Scientist: The target is an RNA-binding protein from Mesorhizobium: MPFSRYNGVFEPADLELLQRVFNQLCYERRLAQKDREQREDLATQIIREFNSGTTDEADLLQAFSRRHRRA

The starting binder is a nanobody, numbered sequentially along its chain: QLQLQESGPGLVKPSETLSLTCTVSGGSIISGYVILSWIRQPPGKGLEWIGHIFPSGSTLYNPSLENRVTISVDTSKNQFSLKLSSVTAADTAVYYCARFSLGDASSPPTLYRGQGTLVTVSS

Co-folded model of the target and the binder:
Amino acid sequence: MPFSRYNGVFEPADLELLQRVFNQLCYERRLAQKDREQREDLATQIIREFNSGTTDEADLLQAFSRRHRRA
Amino acid sequence: QLQLQESGPGLVKPSETLSLTCTVSGGSIISGYVILSWIRQPPGKGLEWIGHIFPSGSTLYNPSLENRVTISVDTSKNQFSLKLSSVTAADTAVYYCARFSLGDASSPPTLYRGQGTLVTVSS
């Protein structure tokens, strides 16, 4: 029986997963370090999705890895 | 290197507002892709997330608490705070603050948590 994998409290493994997702999405979206606002917004959106229950790395990437639709 | 310290009253009366401050030392709370959090652990129970706040001021609250919770940040004081209104005995817990940061090319990701402070709600 899975206890909720994410109970609202960040663990080191969650940090590593979120870092990988963030890095990959920044790469896909061509967000360089100078694009601080866009990177902060992306990080916020990834965390919101994680908190909603999407805690698997592949699922999380898939939720955001759609091409920039319409920009 | 970074340290987080919770502070505030350890005893709060029912129906009043629980108010805590987390002071971050050893580094800036606005550096990086920072998420600041409050969590709690009622006696004999598991950890419960209260909420997150981002440097932008945007918040995420646990739906079970969201109508009573306010988290705020004061970057000039390197502090963030929790207010929980209309408390009852069910709000008695050890309260922790936490700082989590995603990394970039020049810094690794980090996670820091305070040692916790007991807040008792009692008449």

Where do they meet?

Colleague: Mostly on the target's helices, where hydrophobic Leu15, Phe22 and Ile47 lie among polar Gln19, Arg39 and Asn51, and on a loop carrying Val9 and Phe10. All structures and outcomes here are predictions, not measurements.

Scientist: Does binding go down after the binder mutation H52I?

Colleague: Yes, predicted binding falls sharply. In CDR2, His52 hydrogen-bonds to target Tyr6 and Asn51 and rests against Phe10. Isoleucine cannot make those bonds, which may be why the mutant has no reliable pose.

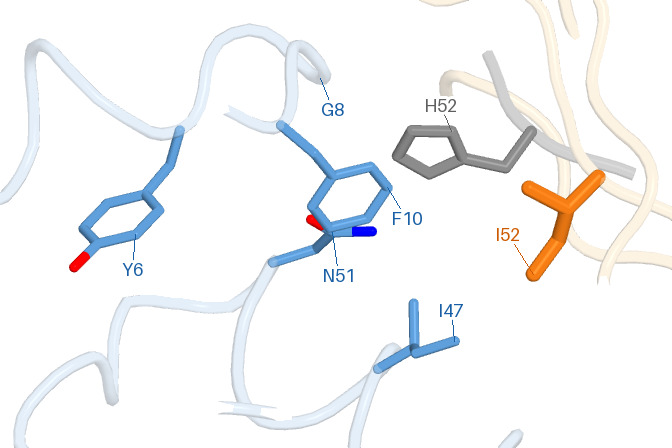
H52I is shown with the old side chain gray, the new one orange, and target Tyr6, Phe10 and Asn51 among the blue residues. Here and below, any dashes link polar atoms that lie close in one sampled model; the text counts only contacts that most of the models share.

Scientist: Is binding impaired by G103Q?

Colleague: No, it's predicted to improve, making this the current lead. Either residue at this CDR3 position makes a backbone hydrogen bond to target Gln19. Binder Phe100 loses target Leu18, but binder Asp104 gains a salt bridge to target Arg39, perhaps because replacing glycine steadies the loop.

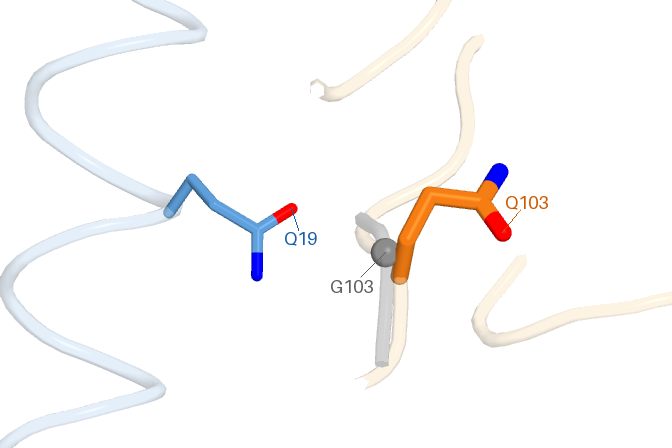
G103Q is shown beside target Gln19.

Scientist: Would H52N with L60R raise or lower binding relative to the current lead?

Colleague: Lower it greatly, the prediction says, with no dependable pose. In CDR2, His52 bonds to target Asn51, while Leu60 lies against target Arg48 and Asn51. Asparagine may not reach, and arginine may repel Arg48, but their effects can't be separated.

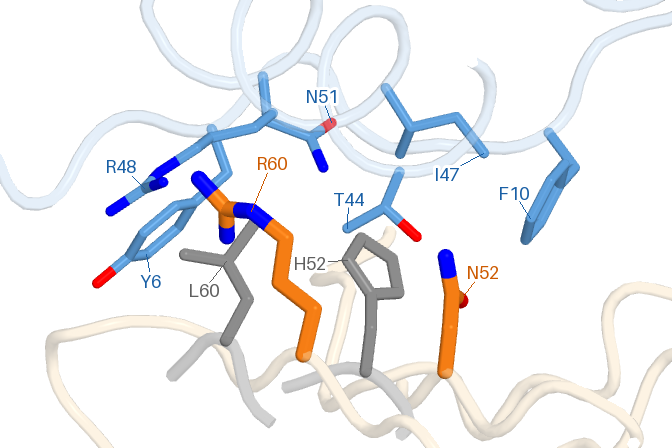
H52N and L60R appear with target Phe10, Arg48 and Asn51.

Scientist: Is T110H predicted to improve on the current lead?

Colleague: No, it's a large step backward. Thr110 in CDR3 only grazes target Leu15, and histidine finds no lasting partner. Elsewhere, binder Tyr33 loses target Phe22 and binder Asp104 stops packing against target Gln33. The local contacts don't explain so large a drop.

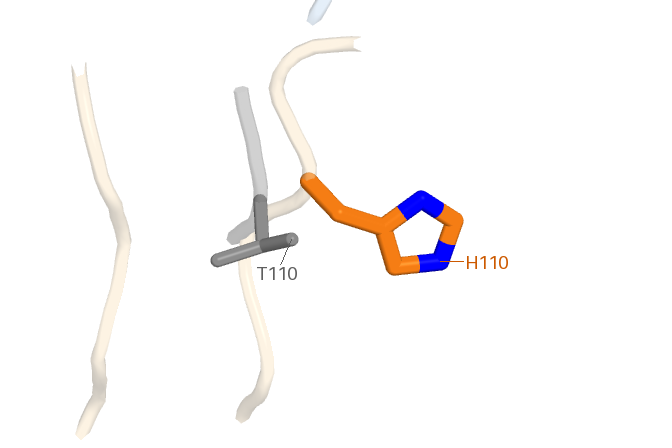
T110H is shown with no target residue close enough to draw.

Scientist: Will S58R let the binder engage more strongly?

Colleague: No, less strongly, as modelled. Ser58 in CDR2 skims target Arg48, whereas arginine forms salt bridges with target Glu40 and Asp41 and a hydrogen bond to Thr44. However, binder Tyr33 loses its bond to target Arg39, among other losses that may outweigh those gains.

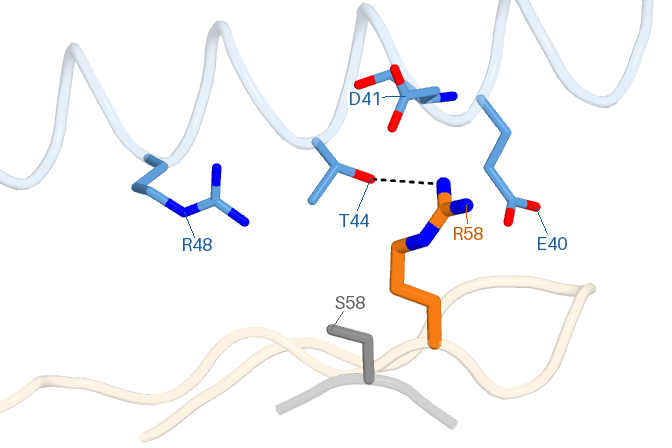
S58R appears with target Glu40, Asp41, Thr44 and Arg48.

Scientist: Does binding go down with Y33F and A105T?

Colleague: Yes, steeply in the prediction. In CDR1, phenylalanine keeps Tyr33's packing against target Phe22, Arg39 and Glu40, but not its hydrogen bond to Arg39. In CDR3, position 105 loses a faint contact with target Asn23. This pair alone can't tell us which matters.

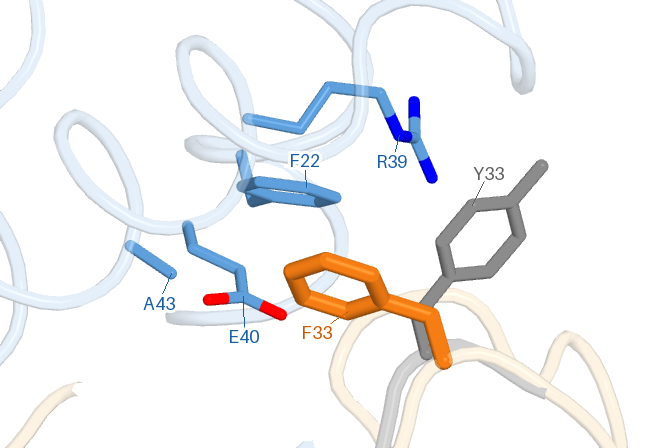
Y33F appears with target Phe22, Arg39, Glu40 and Ala43, with the old binder laid onto the new pose.

Scientist: Is binding impaired by Y33F with Q103G?

Colleague: Yes, it's predicted to be badly impaired. The bond from position 33 to target Arg39 disappears again, and the restored glycine only brushes target Gln19. Both could contribute.

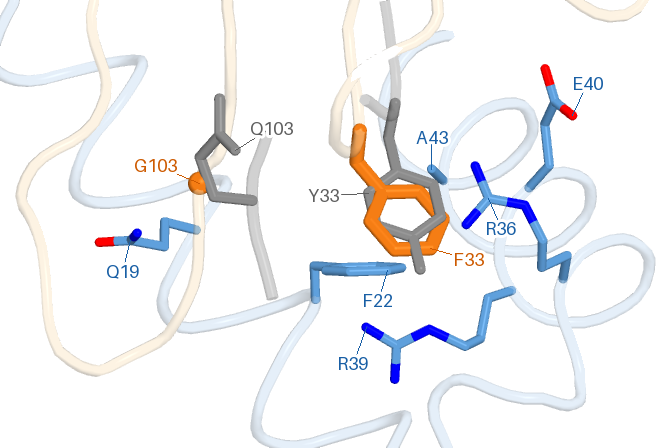
Y33F and Q103G appear with target Gln19, Phe22 and Arg39.

Scientist: Would F100L be expected to raise or lower binding?

Colleague: Lower it, and by a lot. Phe100 in CDR3 sits against target Phe10 and Leu15, while the mutant can't be placed with confidence. Leucine is also hydrophobic, so its shape may fit this patch poorly.

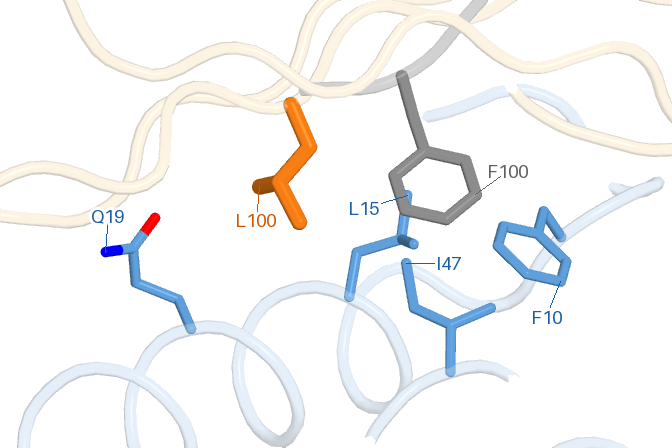
F100L is shown near target Phe10, Leu15 and Ile47.

Scientist: Is D104Q with P109H a predicted improvement?

Colleague: No, a major setback, with no trustworthy pose. In CDR3, Asp104 bonds to target Gln33 and pairs with Arg39, while Pro109 lies against target Leu15, Glu16 and Gln19. Losing either the charge or the rigid ring could be responsible.

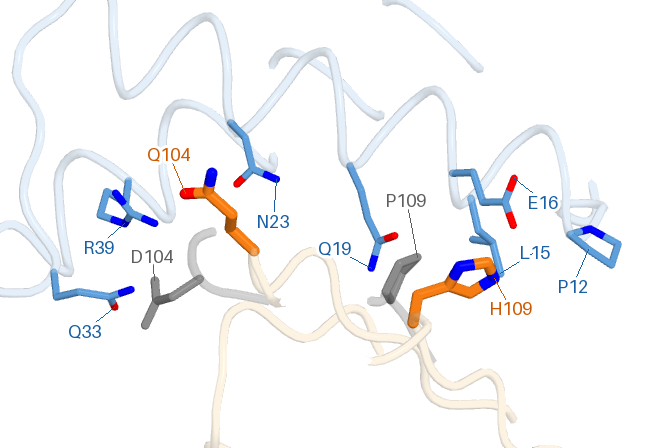
D104Q and P109H appear with target Leu15, Glu16, Gln19, Gln33 and Arg39.

Scientist: Will Y33F alone make the binder engage more strongly?

Colleague: No, far less strongly, as computed. The ring still meets target Phe22, Arg39 and Glu40, but the hydrogen bond to Arg39 goes, the pose shifts, and binder Gln103 loses its bond to target Gln19. Only a hydroxyl is removed, which suggests it helps hold the binder in position.

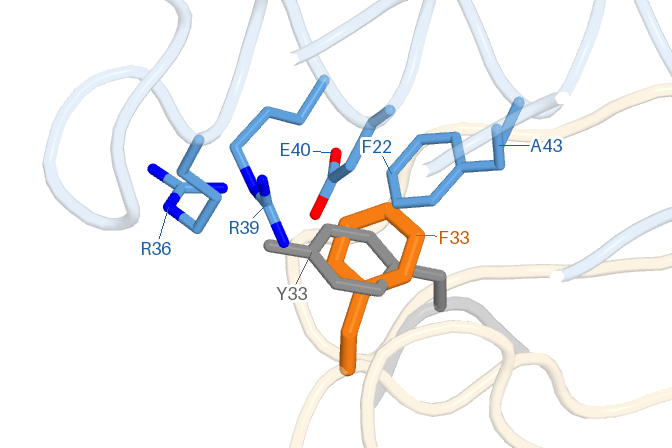
Y33F is shown with target Phe22, Arg39 and Glu40.

Scientist: Does binding go down after I35A?

Colleague: No, predicted binding goes up, and I35A joins G103Q in the current lead. Ile35 in CDR1 presses against target Ile47, which alanine hardly reaches. Binder Phe100 regains target Leu18, so the smaller side chain may give its neighbors room to settle.

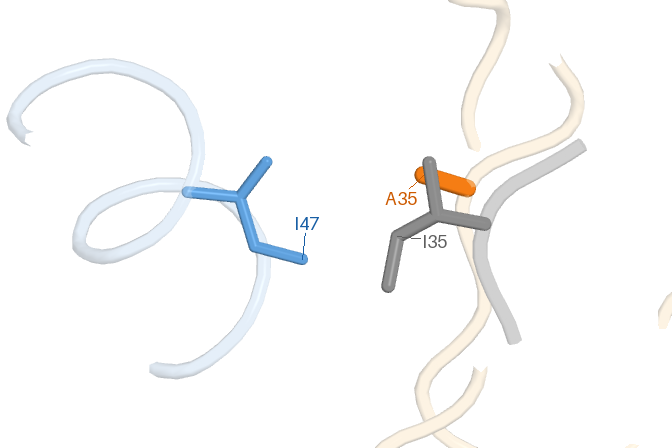
I35A is shown beside target Ile47.

Scientist: Is binding impaired by D104R?

Colleague: Yes, severely in the prediction. Arginine still touches target Gln33 but loses the salt bridge to target Arg39. Putting a positive charge there probably turns attraction into repulsion.

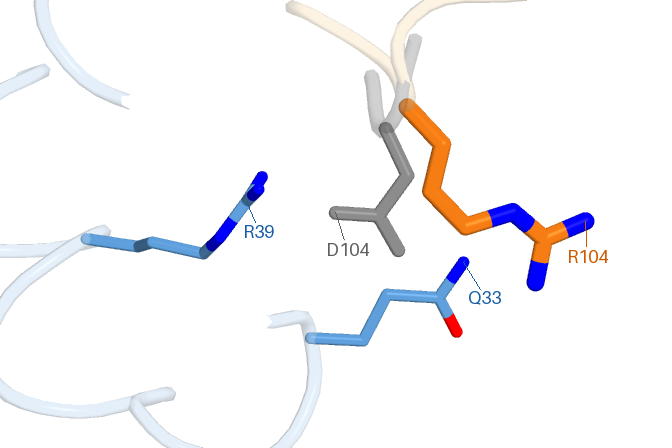
D104R appears with target Gln33 and Arg39.

Scientist: Would F100I with S101A be expected to raise or lower binding?

Colleague: Raise it, and both enter the current lead. Ile100 keeps target Phe10 and Leu15 but gives up Leu18 and Ile47, while binder position 101 has no stable contact before or after. The contacts don't explain the gain, and neither mutation can take sole credit.

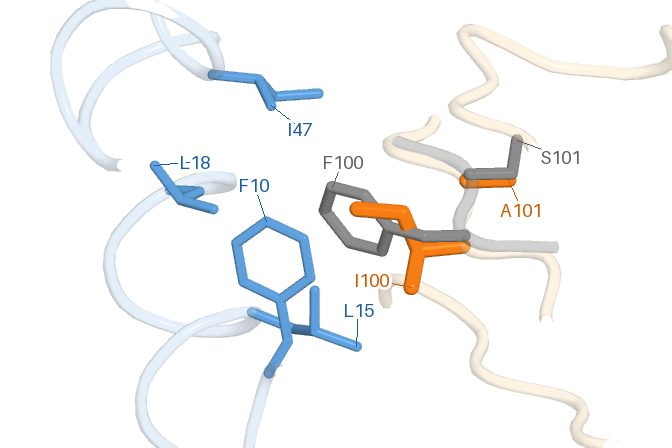
F100I and S101A appear with target Phe10, Leu15, Leu18 and Ile47.

Scientist: Is G32Q with H52Q predicted to beat the current lead?

Colleague: No, it's a step backward. Position 32 in CDR1 loses its backbone hydrogen bond to target Arg36. Gln52 keeps the bond to target Asn51 but lacks histidine's packing against Gly8 and Phe10. Either loss could matter.

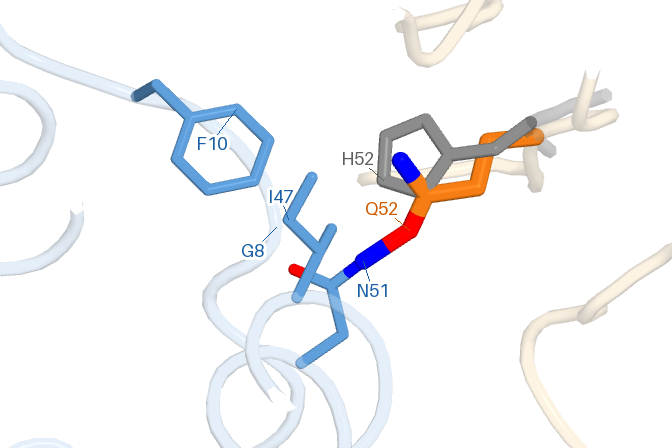
H52Q is shown with target Gly8, Phe10, Ile47 and Asn51.

Scientist: Will Y33D with I100V strengthen engagement?

Colleague: No, it's predicted to be far weaker, with no convincing pose. Aspartate removes the ring spanning target Phe22, Arg36, Arg39, Glu40 and Ala43, and may repel Glu40. Valine may also be too short for target Phe10 and Leu15.

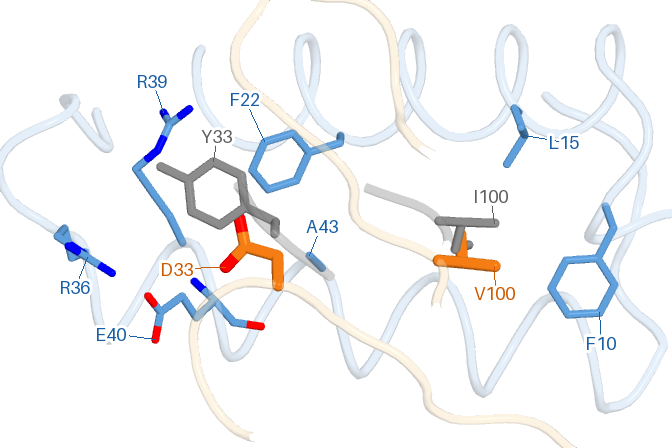
Y33D and I100V appear with target Phe10, Leu15, Phe22, Arg39 and Glu40.

Scientist: Does binding go down with Y33Q and P109N?

Colleague: Yes, predicted binding plunges, and the pose is uncertain. Glutamine can hydrogen-bond but lacks tyrosine's broad face for target Phe22, while asparagine may suit target Leu15 less well than proline does. Their shares of the loss are unknown.

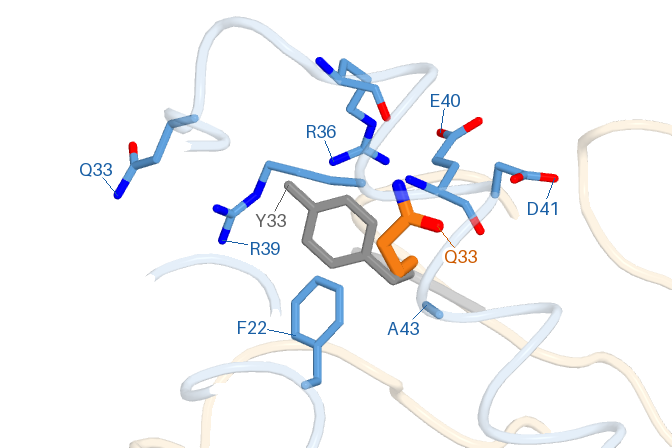
Y33Q appears with target Phe22, Arg39 and Glu40, with the mutant laid onto the earlier design's pose.

Scientist: Is binding impaired by I100F with P109H?

Colleague: Yes, heavily, as modelled. Phe100 recovers target Leu18 and Ile47, while His109 keeps target Leu15 and Glu16 but loses Gln19. Every mutant replacing Pro109 fares badly, though always alongside another mutation.

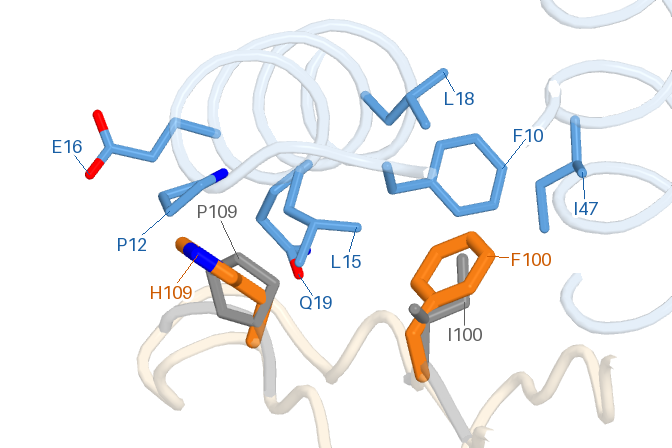
I100F and P109H appear with target Leu15, Glu16, Leu18, Gln19 and Ile47.

Scientist: Which design is best overall?

Colleague: The one carrying I35A, F100I, S101A and G103Q, which has a confidently modelled interface and is predicted to be far better than the start: QLQLQESGPGLVKPSETLSLTCTVSGGSIISGYVALSWIRQPPGKGLEWIGHIFPSGSTLYNPSLENRVTISVDTSKNQFSLKLSSVTAADTAVYYCARIALQDASSPPTLYRGQGTLVTVSS

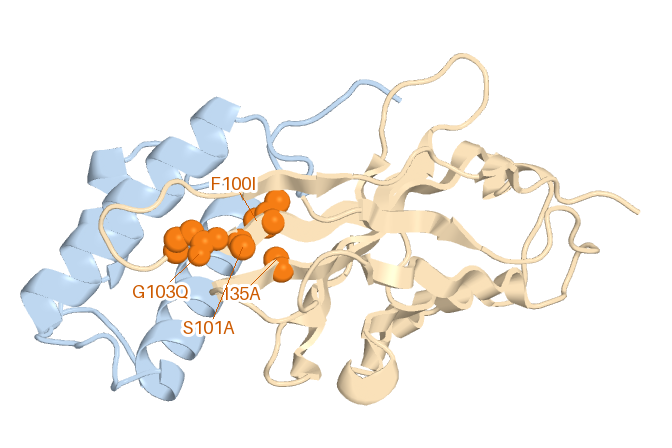
The final complex shows the target in pale blue, the binder in pale orange and the side chains that differ from the start as orange spheres.

Scientist: What does this target want from a binder?

Colleague: The predictions favor tyrosine at 33 and aspartate at 104, offering target Arg39 a hydroxyl and a negative charge, and histidine at 52, bonding to target Asn51 while touching Phe10. Nonpolar binder residues carry much of the rest: Ile39 and Leu47 cover target Val9, Phe54 and Leu60 lie along the target's Ile47 helix, and Ile100, Leu102 and Pro109 line its Leu15 helix. They also favor a small alanine at 35, glutamine over glycine at 103, and Ile100 paired with Ala101.

They argue against removing the binder's Tyr33 hydroxyl, and against isoleucine at 52, arginine at 58 or 104, leucine at 100 and histidine at 110. Extra contacts don't by themselves improve predicted binding, particularly when a bond to target Arg39 is lost in exchange.